Designing a minibinder against a gamma-glutamylcyclotransferase family protein

A tryptophan, flanked by an aspartate and a tyrosine, sits in a loop at this binding site. The target is a gamma-glutamylcyclotransferase family protein from Verrucomicrobiales, and the binder is a helical minibinder of 65 residues. All structures and effects here are computed rather than measured, and each outcome reflects how a structure prediction model rates the interface.

Target sequence: MSEIRHRVFVYGTLRSGGSNHHRMAGAVLVAPASVRGRLYRIDWYPGVVLDAESDAVVGEVYDVDGSMLAALDEYEGSEYRRVEATAALEDGNHVAALIWEWRLEVDEARRIESGDWLEAMPSQRSRSRKTSGGEDPRPPISGFAG

Starting binder: SLSPEAEALMEEFYFEVMEAKEEAAENPGETLEELFERIERIYERYRPLLEGFPERFDRVYRKLQ

Here is the predicted structure of the unmutated complex.
């Protein structure tokens, strides 16, 4: 029986450079992409609420087979629902892709305004802001205009 | 969003797991199985400290693997 292929959009720890990217082993990266929605820090993992009038949520589109889709469903769990969204690819094209949308309540104080989980989440304790007594080591944001 | 103490413990757990993942990435001799065994040991150390929030703690643990 031939394998059915699916496009999926990932926006959190499954992305390239994300802490759980190993779970995408065997998937084919289609392109960097975005969806319209609101990105939230749920906990030490993110959630998206789709919203066509919101800014972009940064992510990637992958091509996966049915066994990987089932494994991702199991990994994401019942707090997410898999739905179809329109992903804007980096080249300007739009494709339909499946996304795990957060289905429970959100805390607006935990909205990630940039829409980019990997940018917003510290990867090392030395970059954490929890030690509020020291100077912020981050460079000024204005220095990244390209 | 429960208590500041639980939030601090979750953060400590998160960074210990991230540190383990970083060490594994720099150690070509460690397998994924060995890394996940280390992460499970970290989980077990924090479990009694977060026993008031077992469902949240287990979700975070699951999502970090």
């Amino acid at each position: 029986m031939s394998e059915i292929r699916h496009r999926v959009f990932v926006y959190g720890t499954l992305r390239s450079g994300g802490s759980n990217h190993h779970r995408m082993a065997g998937a084919v990266l289609v392109a960097p992409a975005s969806v319209r929605g609101r990105l939230y820090r749920i906990d030490w993992y993110p959630g998206v609420v789709l919203d066509a009038e919101s800014d972009a949520v940064v992510g990637e589109v992958y091509d996966v087979d049915g066994s990987m889709l089932a494994a991702l469903d199991e990994y994401e769990g019942s707090e997410y629902r898999r739905v179809e969204a329109t992903a804007a690819l980096e080249d300007g094209n739009h494709v339909a892709a499946l996304i795990w949308e957060w289905r429970l309540e959100v805390d607006e104080a935990r909205r990630i305004e940039s829409g980019d989980w990997l940018e917003a989440m510290p990867s090392q304790r030395s970059r954490s802001r929890k030690t509020s007594g020291g100077e912020d080591p981050r460079p000024p944001i204005s220095g990244f205009a390209g | 969003s429960l208590s500041p103490e639980a939030e601090a413990l979750m953060e400590e757990f998160y960074f210990e797991v991230m540190e383990a993942k970083e060490e594994a990435a720099e150690n070509p001799g460690e397998t994924l199985e060995e890394l996940f065994e280390r992460i499970e040991r970290i989980y077990e150390r924090y479990r009694p400290l977060l026993e008031g929030f077992p469902e949240r703690f287990d979700r975070v643990y699951r999502k970090l693997q």

At the start, the binder's first helix lays Glu11, Tyr14 and Phe15 against the target's Trp44. Its second helix touches the target's His22, and its third meets target residues Asp43 to Tyr45, Tyr75, Glu76 and Glu79. Each trial makes substitutions in the incumbent, the best binder so far, and is compared with it.

1. Problem: What happens with Tyr14→Trp in helix 1 and Val60→Trp in helix 3? Solution: Predicted affinity falls sharply. Both original residues rest against the target's Trp44, and the variant cannot be placed on the target with confidence. Two bulky indole rings may crowd that loop, though their effects cannot be separated.

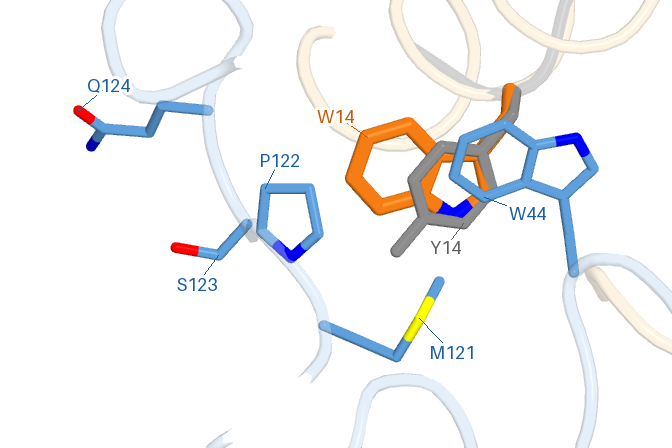
Tyr14→Trp is overlaid on the earlier pose near target Trp44 and Pro122, with the old side chain gray, the new one orange and target residues blue. These views use one predicted model apiece and draw its polar contacts as dashes; the text follows the consensus of the predictions, so the two can differ.

2. Problem: How do Arg56→Tyr and Leu64→His, both in helix 3, fare? Solution: The variant ranks far lower. In the incumbent, Arg56 forms a salt bridge with the target's Asp43, while Leu64 grazes its Asn20 and Trp44. No reliable pose emerges, but tyrosine lacks the charge for that bridge, which may contribute.

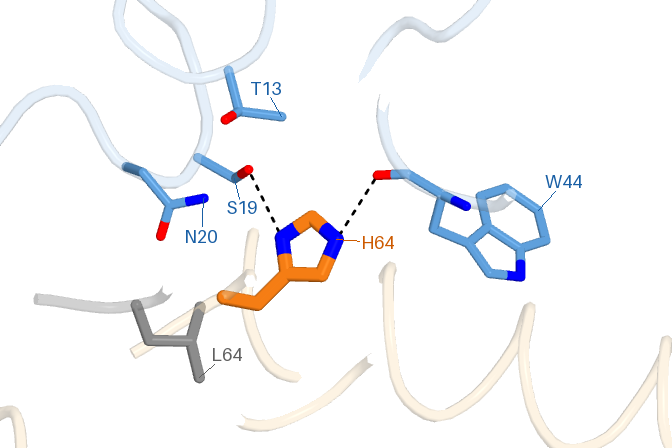
Leu64→His is shown with target Ser19, Asn20 and Trp44.

3. Problem: What follows from Tyr14→His with Val60→Phe? Solution: The pair is predicted to weaken binding greatly. His14 still lies against the target's Trp44 but loses tyrosine's hydrogen bond to the backbone of target Pro122. Phe60 keeps valine's target partners, Asp43 and Trp44, and adds Tyr45 as the binder shifts. Touching more residues need not mean fitting better.

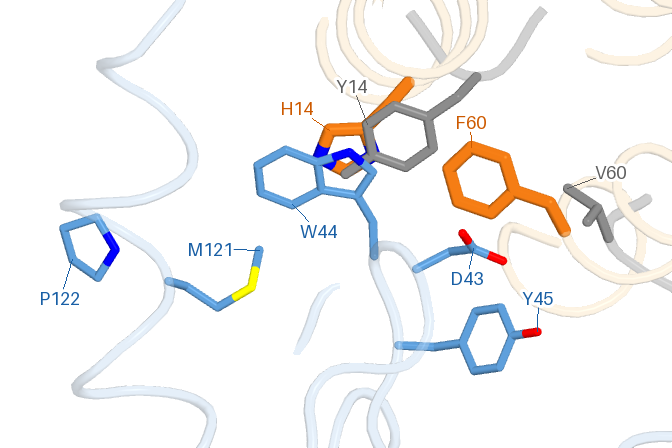
Val60→Phe and Tyr14→His appear with target Asp43, Trp44, Tyr45 and Pro122.

4. Problem: What do Glu12→Gln and Lys21→Met in helix 1 do alongside Phe53→Ile in a loop? Solution: They are expected to hurt. Position 12 only brushes the target, and position 53 makes no lasting contact. Lys21, however, hydrogen-bonds to the target's Asn20 and Ser19 backbone, and methionine, with no side-chain amino group, loses both links. That may explain why the binder moves and its Phe36 leaves the target's His22.

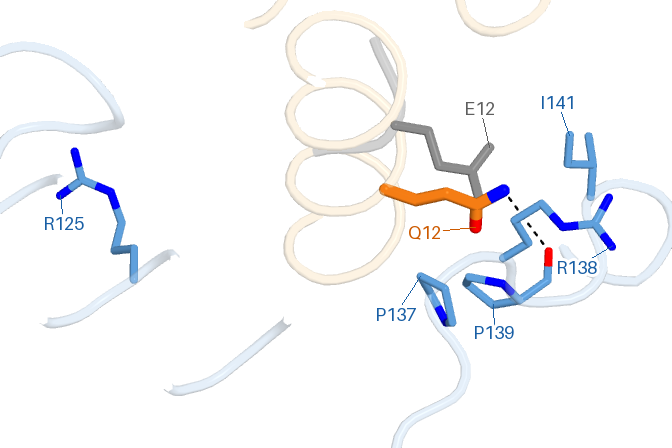
Glu12→Gln is shown with target Arg125 and Ile141.

5. Problem: Where do Lys21→Tyr, Arg59→Leu and Leu64→Arg leave the design? Solution: It ranks much lower. Lysine's amino group is gone, and leucine cannot reproduce the salt bridge from Arg59, in helix 3, to the target's Glu79. Either loss could matter, but the pose is too uncertain to reveal the new contacts.

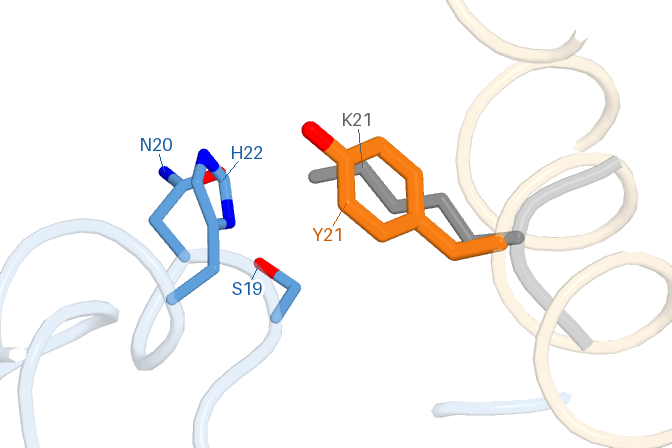
Lys21→Tyr is overlaid on the earlier pose beside target Ser19, Asn20 and His22.

6. Problem: What comes of Glu12→Gln, Pro28→Gly in a loop and Lys63→Phe in helix 3? Solution: Predicted affinity rises, and this variant becomes the incumbent. Phe63 keeps lysine's backbone hydrogen bonds to the target's Asn20 and Tyr75 and its packing against Tyr45 and Tyr75. It trades a salt bridge with target Glu76 for packing against that residue and Tyr80. The binder also shifts, bringing its Tyr14 into hydrogen bonds with the target's Ser123 and Gln124. A ring nestled among tyrosines is the likeliest benefit, since Gln12 and Gly28 have no persistent target contact, but the substitutions are tested together.

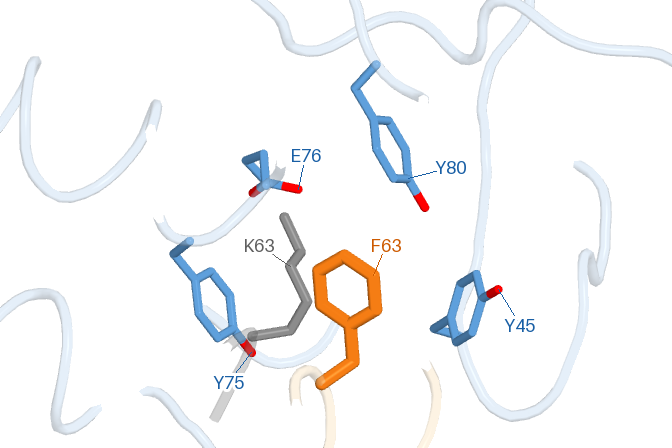
Lys63→Phe is shown among target Tyr45, Tyr75, Glu76 and Tyr80.

7. Problem: Do Glu7→Phe in helix 1 and Gly28→Asp help or hurt? Solution: They are expected to hurt badly. Glu7 has no stable target partner, whereas Phe7 leans on the target's Trp44 and Arg110. Position 28 stays off the interface. The contacts alone do not explain the drop.

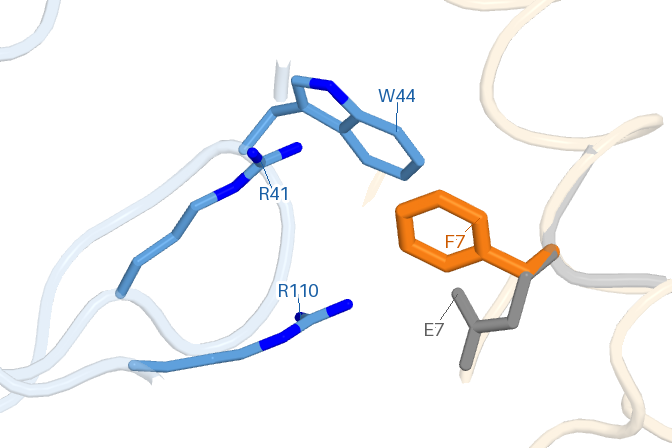
Glu7→Phe appears near target Arg41, Trp44 and Arg110, with the old binder overlaid on the new pose.

8. Problem: What is the effect of Glu22→Tyr in helix 1 with Arg59→Lys and Val60→Trp? Solution: Predicted affinity falls steeply. In the incumbent, Glu22 touches target Arg127, Arg59 engages target Tyr45 and Glu79, and Val60 fits against the target's Trp44 loop. The variant has no dependable pose. As in trials 1 and 3, a ring at position 60 may be too large.

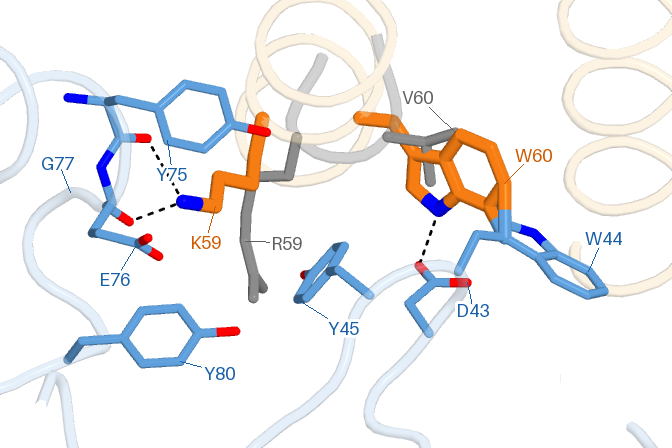
Arg59→Lys and Val60→Trp are shown with target Asp43, Trp44, Tyr45 and Tyr75.

9. Problem: How does the design respond to Glu7→Arg and Tyr14→Phe? Solution: It ranks far lower. Arg7 brings positive charge close to the target's Arg41 and Arg110. Phe14 still packs against target Trp44 and Gln124 but, lacking a hydroxyl, loses the hydrogen bonds to Ser123 and Gln124. The binder shifts, and helix 2 loses its packing with target His22. Repulsion and lost hydrogen bonds plausibly both contribute.

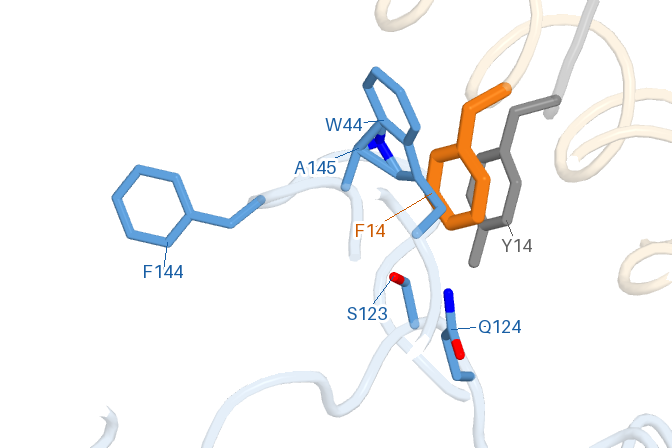
Tyr14→Phe appears beside target Trp44, Ser123 and Gln124.

10. Problem: What about Ala25→Glu in helix 1 and Glu51→Ala in a loop? Solution: The pair is predicted to strengthen binding, and both substitutions join the incumbent. Ala25 scarcely reaches the target, while the longer Glu25 lies against its Ser126 and Arg127. A negative charge may suit the nearby arginine, although no salt bridge is seen. Position 51 is off the interface before and after, making Glu25 the more probable cause.

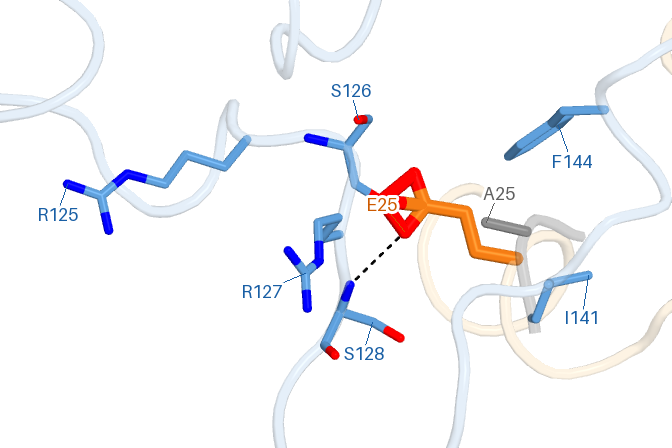
Ala25→Glu is shown with target Ser126 and Arg127.

11. Problem: What results from Lys21→Gln and Glu22→Leu, plus Leu35→Lys in helix 2? Solution: They are expected to reduce affinity substantially. Gln21 loses lysine's hydrogen bond to the target's Asn20, Leu22 picks up contact with its Lys130, and position 35 remains unengaged. In the altered pose, the binder's Met18 leaves target Gln124 and its Leu32 leaves target His22. This again suggests that Lys21 helps position the binder.

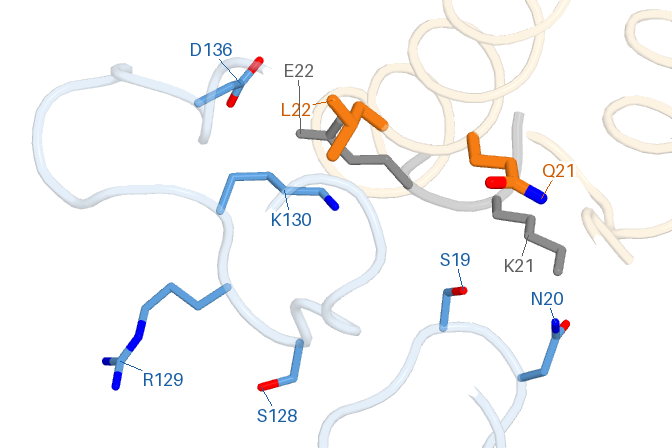
Glu22→Leu and Lys21→Gln appear with target Ser19, Asn20 and Lys130.

12. Problem: How do Glu25→Asn, its neighbor Glu26→Lys, and Leu64→Gln compare with the incumbent? Solution: The variant ranks much lower. The shorter, neutral Asn25 gives up the target's Ser126 and Arg127, Lys26 finds no steady partner, and Gln64, like leucine, only skims the surface. The binder moves and its Lys21 lets go of target Asn20, so the cost may extend beyond the substituted positions.

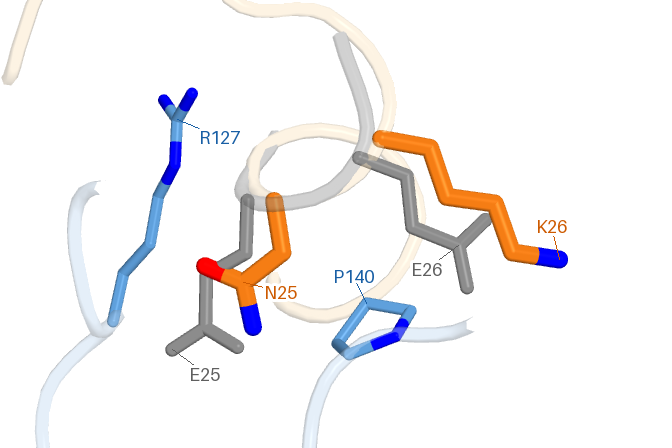
Glu25→Asn and Glu26→Lys appear near target Arg127 and Pro140, with the old binder overlaid on the new pose.

13. Problem: What do Tyr14→His, Glu25→Ala and, in helix 3, Pro54→Gln do? Solution: They are predicted to weaken binding. In a shifted pose, His14 keeps contact with the target's Trp44 and a hydrogen bond to its Gln124, but loses the one to Ser123. Ala25 no longer reaches target Ser126 and Arg127, and position 54 stays clear of the interface. Histidine appears to do only part of tyrosine's job.

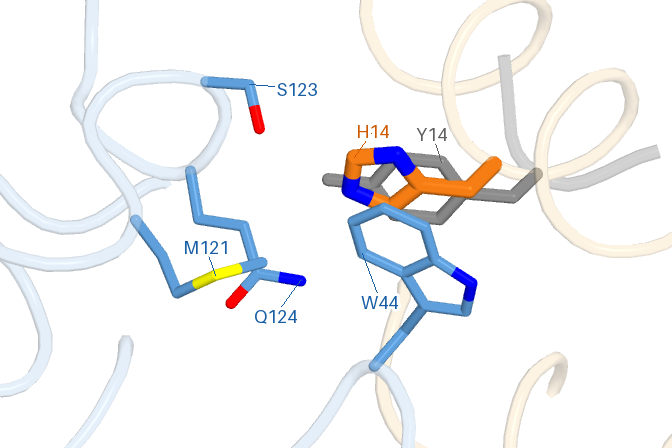
Tyr14→His is shown beside target Trp44, Ser123 and Gln124.

14. Problem: What happens when helix 1 takes Glu11→Phe, Ala24→Gln and Glu25→Ile? Solution: Predicted affinity falls a long way. Phe11 rests on the target's Trp44 as glutamate does, and position 24 remains out of contact. Ile25 loses target Ser126 and merely brushes Arg127, while the binder's Phe15 slips off target Trp44 as the pose changes. Added hydrophobic surface seems a poor replacement for glutamate's reach and charge.

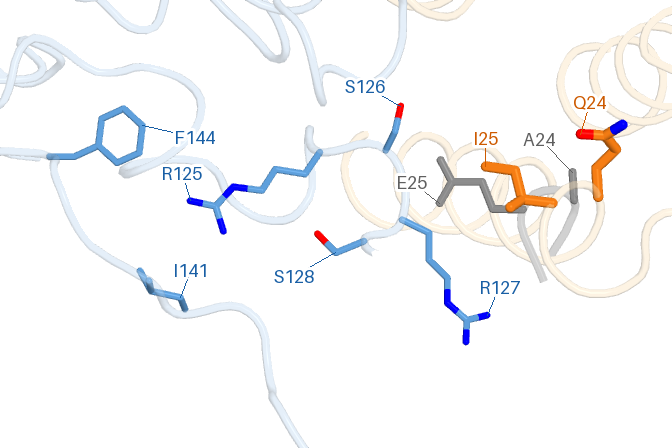
Glu25→Ile and Ala24→Gln appear with target Ser126 and Arg127.

15. Problem: How do Phe15→Leu in helix 1 and Glu33→Ala in helix 2 fare? Solution: Predicted affinity is essentially unchanged, and the incumbent stays. Leu15 gives up phenylalanine's contact with the target's Trp44, and position 33 has no steady contact in either form. The binder's Arg62 also loses a hydrogen bond to the backbone of target Glu76. These particular contacts seem to matter little.

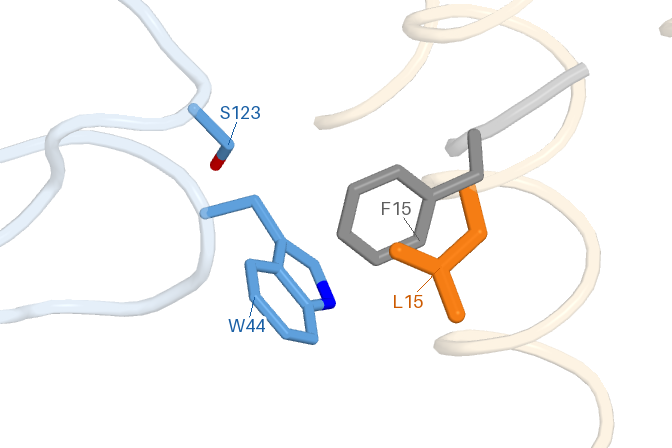
Phe15→Leu is shown with target Trp44 and Ser123.

16. Problem: What follows from Tyr14→Trp, Glu25→Arg and Phe63→Leu? Solution: The set is expected to reduce affinity greatly. The pose shifts, and Trp14 lacks tyrosine's hydrogen bonds. Arg25 loses the target's Ser126 and Arg127, perhaps through charge repulsion. Leu63 retains the backbone hydrogen bonds and packing with target Tyr45 and Tyr75, but misses Glu76 and Tyr80. Each substitution removes something, so none can be singled out.

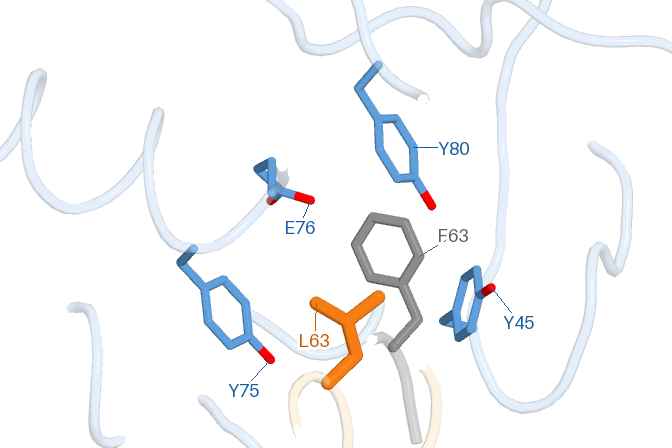
Phe63→Leu appears among target Tyr45, Tyr75, Glu76 and Tyr80.

17. Problem: Where do Lys21→Met, Glu25→Ala and Val60→Phe place the design? Solution: It ranks far lower. The substitutions remove the side chains that meet the target's Asn20, Ser126 and Arg127, and add bulk beside its Asp43 and Trp44. No trustworthy pose results, so lost contacts and crowding remain inferences.

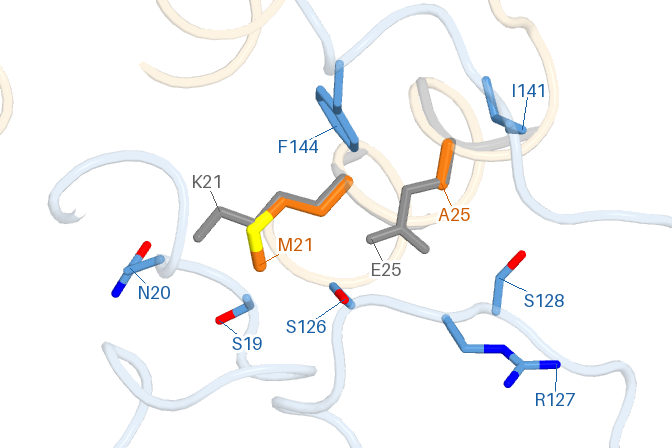
Glu25→Ala and Lys21→Met are overlaid on the earlier pose near target Asn20, Ser126 and Arg127.

The best design overall comes from trial 10. It carries Glu12→Gln, Ala25→Glu, Pro28→Gly, Glu51→Ala and Lys63→Phe, ranks far higher than the start, and has a confidently predicted interface.

Final binder: SLSPEAEALMEQFYFEVMEAKEEAEENGGETLEELFERIERIYERYRPLLAGFPERFDRVYRFLQ

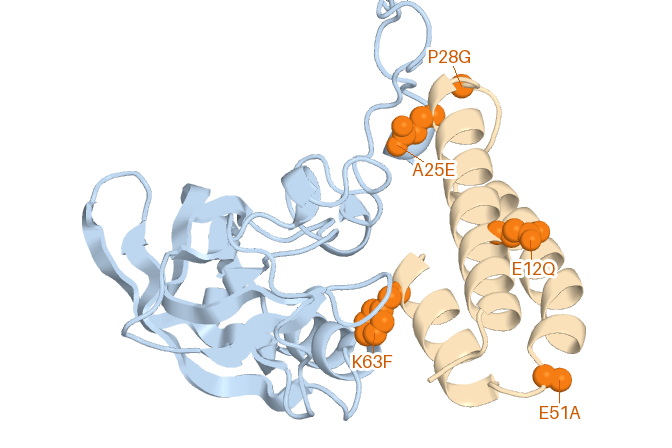
The final complex shows the target in pale blue and the binder in pale orange, with side chains that differ from the start as orange spheres.

What does this target want from a binder? Every trial combines substitutions, so preferences at single positions are inferred. On helix 3, the predictions favor an aromatic Phe63 among the target's Tyr45, Tyr75 and Tyr80, a compact Val60 against its Asp43 and Trp44, and positive Arg56 and Arg59 opposite its Asp43 and Glu79. On helix 1, they favor Tyr14, whose ring meets target Trp44 and whose hydroxyl probably supplies the bonds to Ser123 and Gln124. They also favor Lys21 as a hydrogen-bond donor to target Asn20, and a long, acidic Glu25 beside target Ser126 and Arg127. On helix 2, hydrophobic Leu32 and Phe36 cover target His22.

The binder's Phe15 appears replaceable by leucine. The predictions disfavor designs with large rings at position 60, other aromatics at 14, replacements for Lys21 or Glu25, polar residues at 64, and arginine or phenylalanine at 7, even when the new side chain touches more of the target.